# Nanobody variants against an acyl carrier protein

The target was the acyl carrier protein of Anaerosolibacter carboniphilus.

Target sequence: MLRNTTIKEMIQKSFDSLYESGMIENKIIATDDTVLIGPGSELDSVAFVTLFVDIEDRLRVETNEEIYLVLNEIHDFNPKENYLTVSVLIAFIENLLDGMR

Starting nanobody, numbered sequentially rather than by an antibody scheme: QVQLVESGGGSVQAGGSLRLSCAASGVKLSQYDTGWFRQAPGKQREFVAAIIESTGDTYYADSVKGRFTITRDNAKNTMYLQMDSLKPEDTAVYYCNALDLGGDAPGWLYWGQGTQVTVSS

A model of the two together, with the target as the first chain:
Amino acid sequence: MLRNTTIKEMIQKSFDSLYESGMIENKIIATDDTVLIGPGSELDSVAFVTLFVDIEDRLRVETNEEIYLVLNEIHDFNPKENYLTVSVLIAFIENLLDGMR
Amino acid sequence: QVQLVESGGGSVQAGGSLRLSCAASGVKLSQYDTGWFRQAPGKQREFVAAIIESTGDTYYADSVKGRFTITRDNAKNTMYLQMDSLKPEDTAVYYCNALDLGGDAPGWLYWGQGTQVTVSS
Repeated sequence: MLRNTTIKEMIQKSFDSLYESGMIENKIIATDDTVLIGPGSELDSVAFVTLFVDIEDRLRVETNEEIYLVLNEIHDFNPKENYLTVSVLIAFIENLLDGMR
Repeated sequence: QVQLVESGGGSVQAGGSLRLSCAASGVKLSQYDTGWFRQAPGKQREFVAAIIESTGDTYYADSVKGRFTITRDNAKNTMYLQMDSLKPEDTAVYYCNALDLGGDAPGWLYWGQGTQVTVSS
């Protein structure tokens, strides 16, 4: 199912949902350099958790699997950085999906 | 080992009240932004309420403003959601969370297992 949809497009849909709901004041474009946690992030705590929940839900729909985005595991996936970008999140999701094959 | 455990859910008639608790162990909630989300059958999880640790500010979803109150008791390491004037559309599994965007704590985001709230007409 997910094979026909890019993970970045899914993340963009989640950002768009946040904007449409009023969780963020401005549209955010999902690029490899977009910061989710750390300096330069446009997300407060409420928006960030809502974003992750929305991405998780989209992943569960696309894969029909119980998928959890465990932030501690994502942090351990990129241990040298105190911040999280869209590119790191995409790489983590790709790794997670490959483990399911 | 970090755990968040919700309790206080149950069944209540519309117009009634419930108080949910989120007891934490392995971390001090006073060091985290904390909040509640809920998920109704067939719907995505949605934001309900939050406390920002650095400022003490509280935030509520429009659907619950004026009816729900989020609080925290640091001495008990427990967060609460007081739910008044309950409606059938409040029926959902309620989850608490704790988030540290600073990246200094062990782990950035923790979730509880959820507690069911059912509001009948």

All structures came from computer models, and their effects on binding were predicted rather than measured.

## G107N

The predicted affinity of the G107N variant came out even with that of the parent sequence, here the starting nanobody. Like the glycine, the asparagine in CDR3 only grazed target N72. Binder A105 gained contact with target H75, while binder W108 lost its backbone hydrogen bond to target N72. G107 was retained.

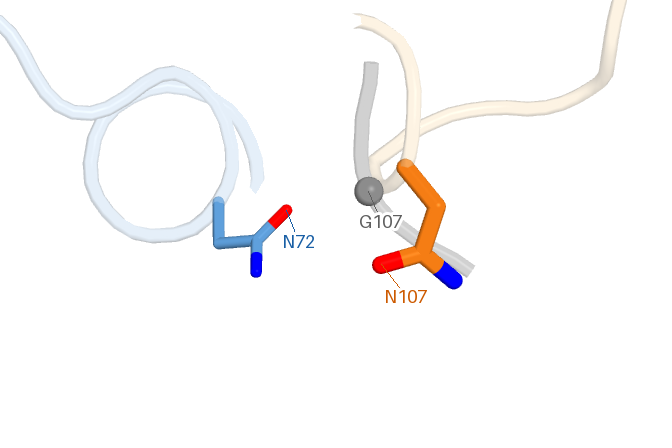
G107N near target N72, with the old side chain in gray, the new one in orange and target residues in blue. These views use one predicted model apiece and draw its polar contacts as dashes; some don't hold up in repeat predictions, and the text doesn't count them.

## L109S

The computed effect of L109S on binding was detrimental. The leucine in CDR3 had rested against target L71, whereas the serine variant could not be placed reliably on the target. A small polar side chain was probably a poor substitute at this hydrophobic contact. L109 stayed.

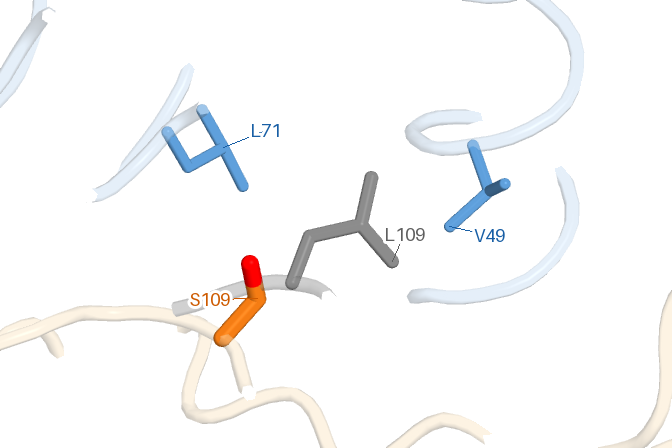
L109S with target V49 and L71.

## D33T

Scoring D33T suggested poorer binding to the target. In CDR1, threonine kept both the hydrogen bond and the packing that aspartate had with target S45. Binder A50 and I52 gained contact with target V46, but binder L101 lost target F48. A neutral hydroxyl may have been a weaker partner for the serine than a carboxylate. D33 was kept.

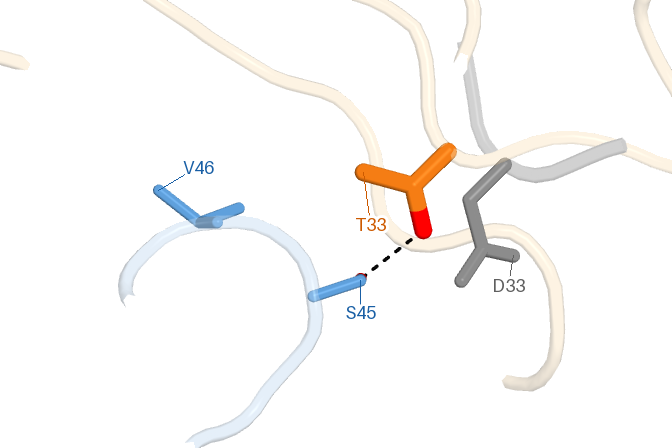
D33T beside target S45 and V46.

## W108E

W108E came out ahead of the parent sequence in predicted affinity. The CDR3 tryptophan had lain against target I37, L71 and H75, with a backbone hydrogen bond to target N72. Glutamate only brushed target L71, and binder P106 gained contact with target H75. These contacts did not readily explain the gain, although removing the bulky ring may have let the loop settle differently. This variant became the parent sequence.

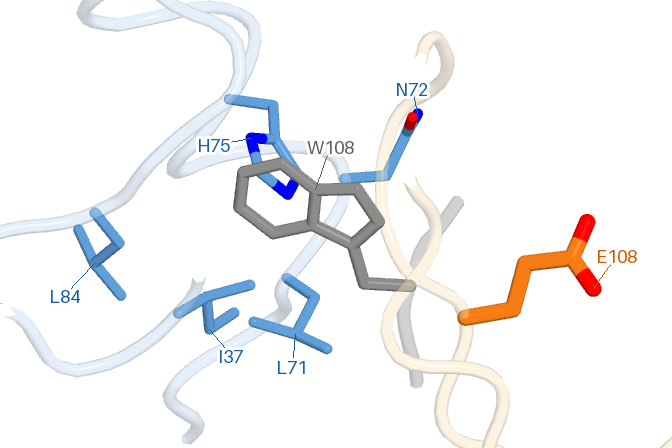
W108E with target I37, L71, N72, H75 and L84.

## L109E

The modelled effect of L109E on binding was unfavorable. In the new parent, the leucine made only light contact with target V49 and L71. Glutamate sat more firmly against target L71, and binder N97 reached target V49. However, framework F37 of the binder lost target T50 and V53, and binder R45 lost its backbone hydrogen bond to target D57. A charge beside this hydrophobic surface may have displaced the framework. The replacement was dropped.

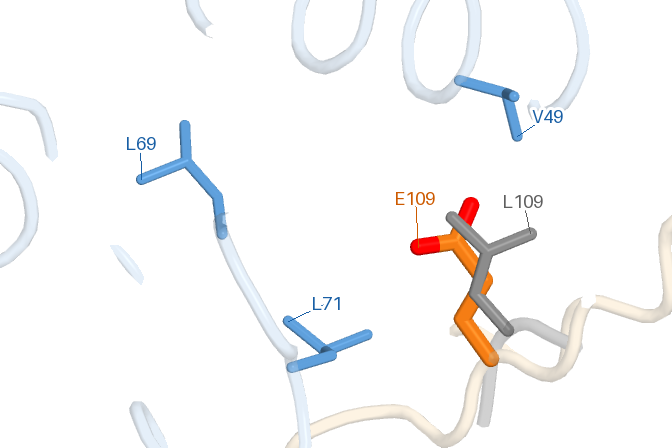
L109E with target V49, L69 and L71.

## L109M

Scoring L109M suggested essentially unchanged binding. Methionine extended the leucine's light contacts into packing against target V49, F52 and L71. Binder N97 gained target V49 and binder D104 formed a backbone hydrogen bond to target N82, while binder R45 lost a salt bridge with target D57. Taken with the serine and glutamate results, this implied that position 109 preferred a hydrophobic residue. The parent sequence kept L109.

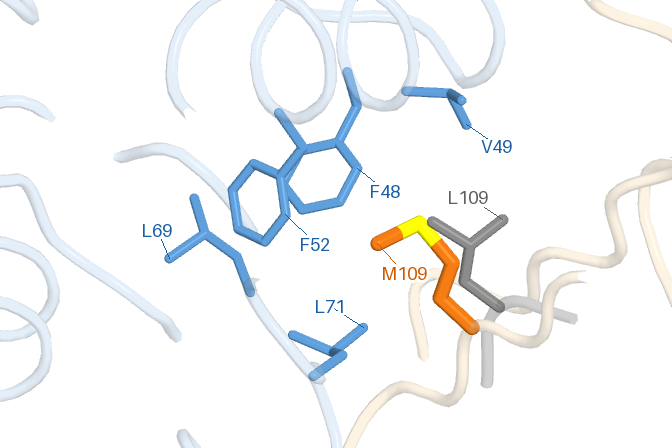
L109M among target F48, V49, F52, L69 and L71.

## D104L/G107M

The predicted affinity of D104L/G107M was level with that of the parent sequence. At CDR3 position 104, a glancing contact with target N82 gave way to no consistent contact. At 107, where glycine had skimmed target L71 and N72, methionine nestled against target I37, L71 and L84. The added hydrophobic contact brought no net gain, though the two replacements could have offset each other. Neither was carried forward.

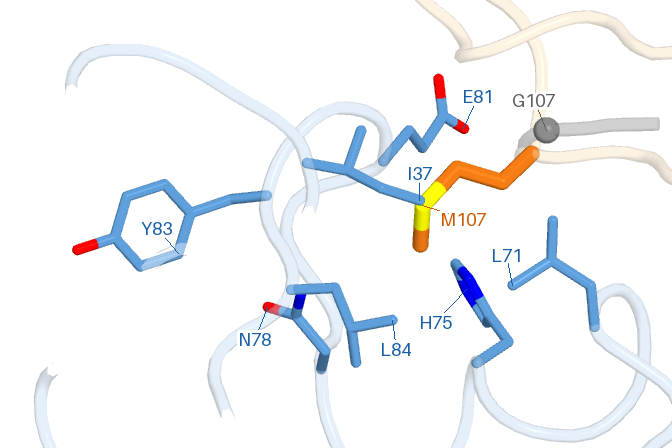
G107M with target residues including I37, L71, H75 and L84.

## D104S

The computed effect of D104S on binding was neutral. Serine sat against target N82, which aspartate had only grazed, and binder A105 formed a backbone-to-backbone hydrogen bond with that same residue. Closer contact with this target loop was apparently not enough by itself, and D104 remained.

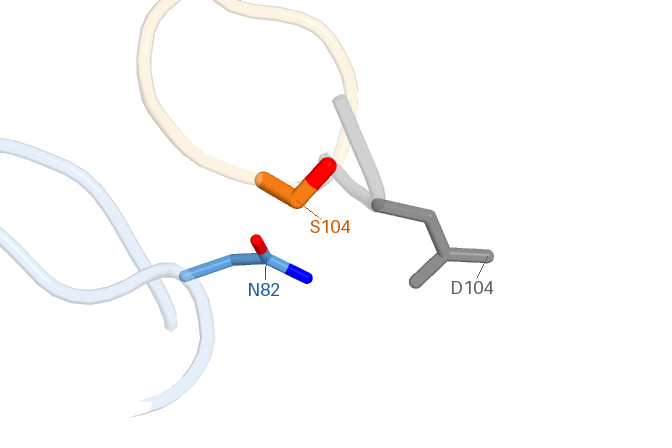
D104S near target N82, with the old binder laid onto the new pose.

## D33A

Scoring D33A suggested far poorer binding to the target. Alanine removed the side chain that had hydrogen-bonded to target S45, and the model found no dependable binding arrangement. The contact with the serine may therefore have helped to position the whole nanobody. D33A was discarded.

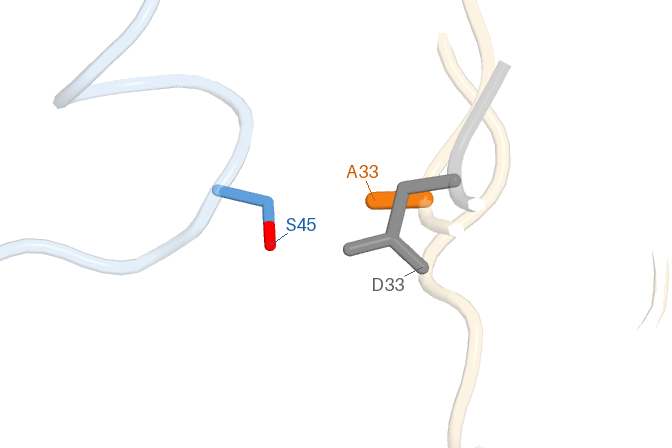
D33A beside target S45.

## D33Q

The D33Q variant came out far behind the parent sequence in predicted affinity. Aspartate's contacts with target S45 again gave way to an uncertain placement of the binder. Glutamine can form hydrogen bonds, but it is longer and uncharged, so the site seemed to need aspartate's reach, its charge or both. D33 stayed.

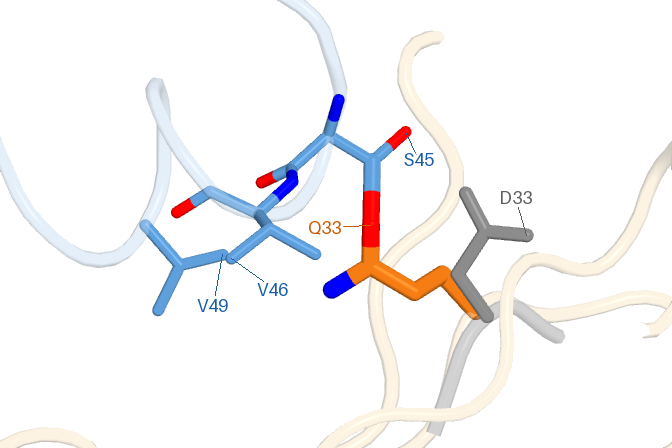
D33Q with target S45, V46 and V49.

## L99V

The predicted effect of L99V on binding was favorable. The CDR3 leucine had contacted S45, F48 and V49 on a target helix, and the shorter valine kept S45 and V49 while giving up F48. Farther along CDR3, binder D104 and A105 settled against target N82, with A105 making a backbone-to-backbone hydrogen bond to it.

Similar N82 contacts had brought no gain in D104S, so they were unlikely to be the whole explanation. The compact valine may also have fitted the helix surface more easily. L99V joined W108E in the parent sequence.

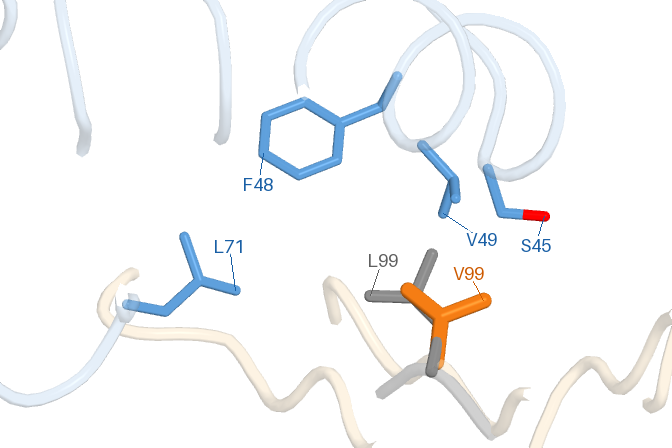
L99V with target S45, F48, V49 and L71.

## D33T on the L99V/W108E parent

Scoring D33T in this background suggested far poorer binding. On the starting nanobody, threonine had preserved the hydrogen bond to target S45, but here the complex could not be modelled with confidence. The penalty was larger this time, which pointed again to a specific need for aspartate. The parent sequence was unchanged.

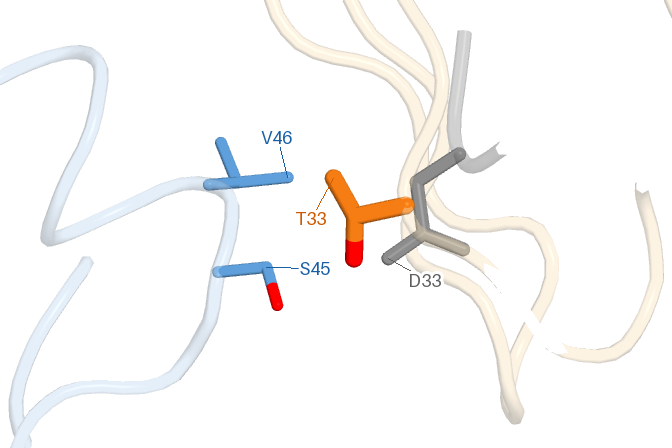
D33T next to target S45 and V46.

## E53A/A105Y

The computed affinity of E53A/A105Y came out ahead of that of the parent sequence. Position 53 in CDR2 had no persistent target contact as either glutamate or alanine. In CDR3, A105 had touched target N82 and Y83. Tyrosine lost the backbone hydrogen bond to N82 but spread across target I37, H75, E81, N82, Y83 and L84. Binder P106 gained target L71, while binder L101 lost target I37 and S45, and binder D104 lost target N82.

A broad ring with a polar tip plausibly suited this mixed hydrophobic and polar patch. Removing a negative charge at binder position 53 could also have helped against an acidic target, and neither replacement was tested alone. Both entered the parent sequence.

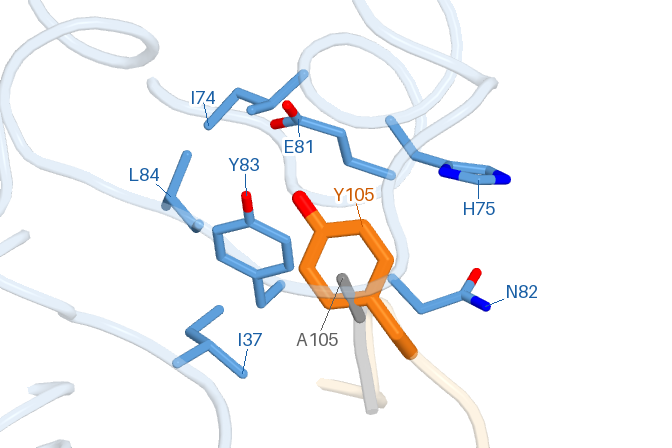
A105Y among target I37, I74, H75, E81, N82, Y83 and L84.

## Y105L/G107N

The modelled effect of Y105L/G107N on binding was detrimental. Leucine kept only a faint contact with target N82 out of the tyrosine's broad footprint. Asparagine met target I37, where glycine had brushed target L71. Binder L101 regained target I37 and S45, but binder V99 lost target S45 and binder P106 lost target L71. G107N alone had been neutral on an earlier parent, so loss of the ring was the likelier cause, though this was not isolated. Both replacements were dropped.

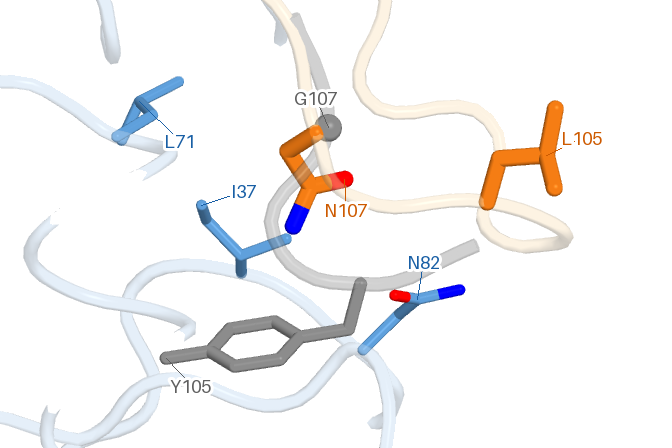
Y105L/G107N with target I37, L71 and N82, with the old binder laid onto the new pose.

## G102D

Scoring G102D suggested unchanged binding to the target. Neither glycine nor aspartate made a lasting target contact at this CDR3 position, so the new charge probably faced solvent. G102 was retained.

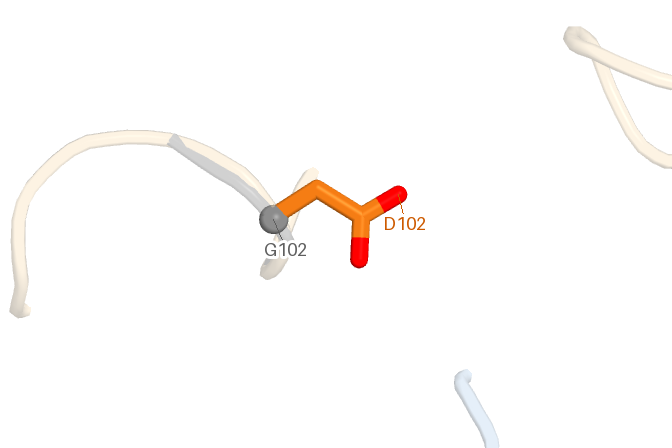
G102D, with no target residue close enough to be drawn.

## I52L

I52L came out even with the parent sequence in predicted affinity. Both isomers lay at the edge of the interface in CDR2, only skimming target S45 and V46, so the change in branching presumably mattered little. I52 was kept.

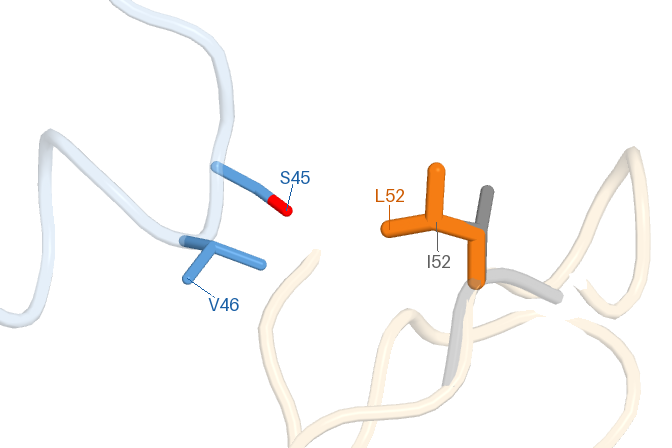
I52L near target S45 and V46.

## L101T

The computed effect of L101T on binding was unfavorable. The CDR3 leucine had leaned on target F48. Threonine kept that contact and added target I37, while binder Y105 lost target E81. The smaller, partly polar side chain may have covered the phenylalanine less well despite touching more of the target. L101 stayed.

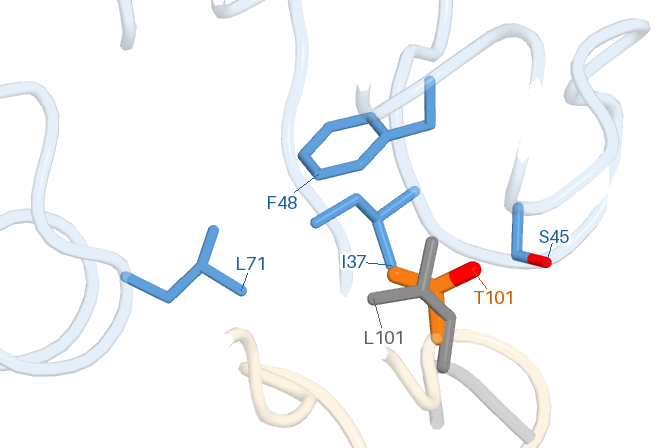
L101T with target I37, S45, F48 and L71.

## Y105K/E108K

Scoring Y105K/E108K suggested poorer binding to the target. K105 gave up the tyrosine's packing and only grazed target N82. K108 brushed target L71, as glutamate had, and also target N72. Binder L101 regained target S45, but binder V99 lost it and binder P106 lost target L71.

Neither lysine formed a salt bridge, despite the target's acidity. The losses resembled those in Y105L/G107N, again implicating the missing ring, although the charge reversal at 108 may have contributed. Neither replacement was adopted.

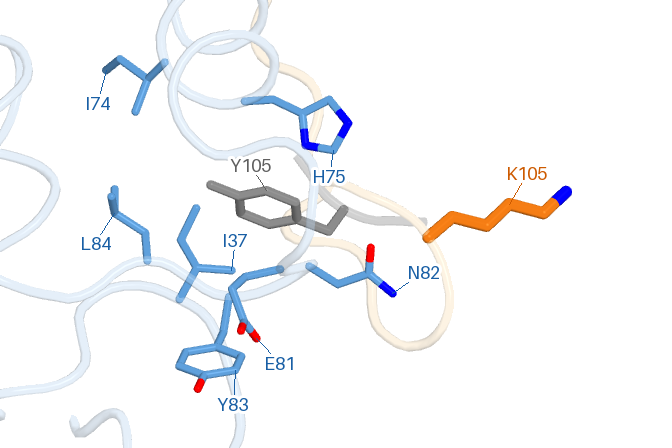
Y105K with target I37, I74, H75, E81, N82, Y83 and L84.

## The final design and what the predictions favored

The best design was E53A/L99V/A105Y/W108E. It had a confidently modelled interface and was predicted to bind far better than the starting nanobody.

Final sequence: QVQLVESGGGSVQAGGSLRLSCAASGVKLSQYDTGWFRQAPGKQREFVAAIIASTGDTYYADSVKGRFTITRDNAKNTMYLQMDSLKPEDTAVYYCNAVDLGGDYPGELYWGQGTQVTVSS

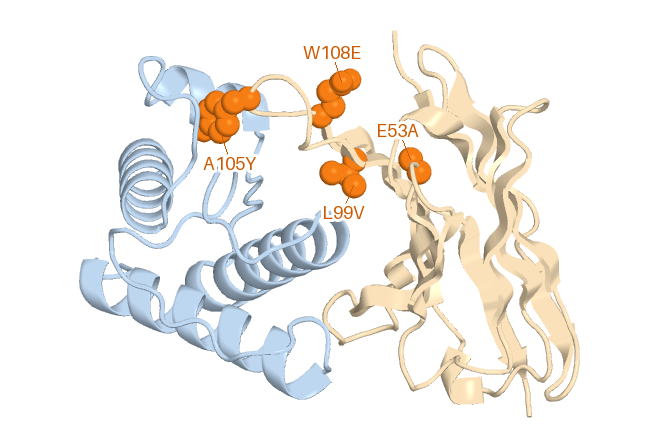
The whole final complex, with the target in pale blue, the binder in pale orange and the side chains that differ from the start as orange spheres.

The predictions favored aspartate at binder position 33, hydrogen-bonded to target S45. Alanine, glutamine and threonine all fared worse there. Around target F48 and V49, they favored hydrophobic side chains of suitable size: valine over leucine at binder position 99, leucine over threonine at 101, and leucine or methionine over serine or glutamate at 109.

At binder position 105, the models favored tyrosine across the patch formed by target I37, H75 and the E81–L84 loop, with binder P106 alongside on target L71 and H75. That evidence came only from paired replacements. At binder position 108, glutamate was preferred to tryptophan despite making less contact.

The nanobody framework carried the rest of the modelled interface, although none of these residues was varied. Its F37, F47 and W111 covered target M23, V46, V49, T50 and V53. Binder Q44 lay against target D57, and binder R45 formed salt bridges with target E56 and D57 despite the nearby positive charge of target R60.

Binder positions 52, 102, 104 and 107 appeared tolerant of the replacements tried. The predictions argued against replacing D33, putting polar residues at 101 or 109, or giving up the ring at 105, and they did not reward extra contact for its own sake.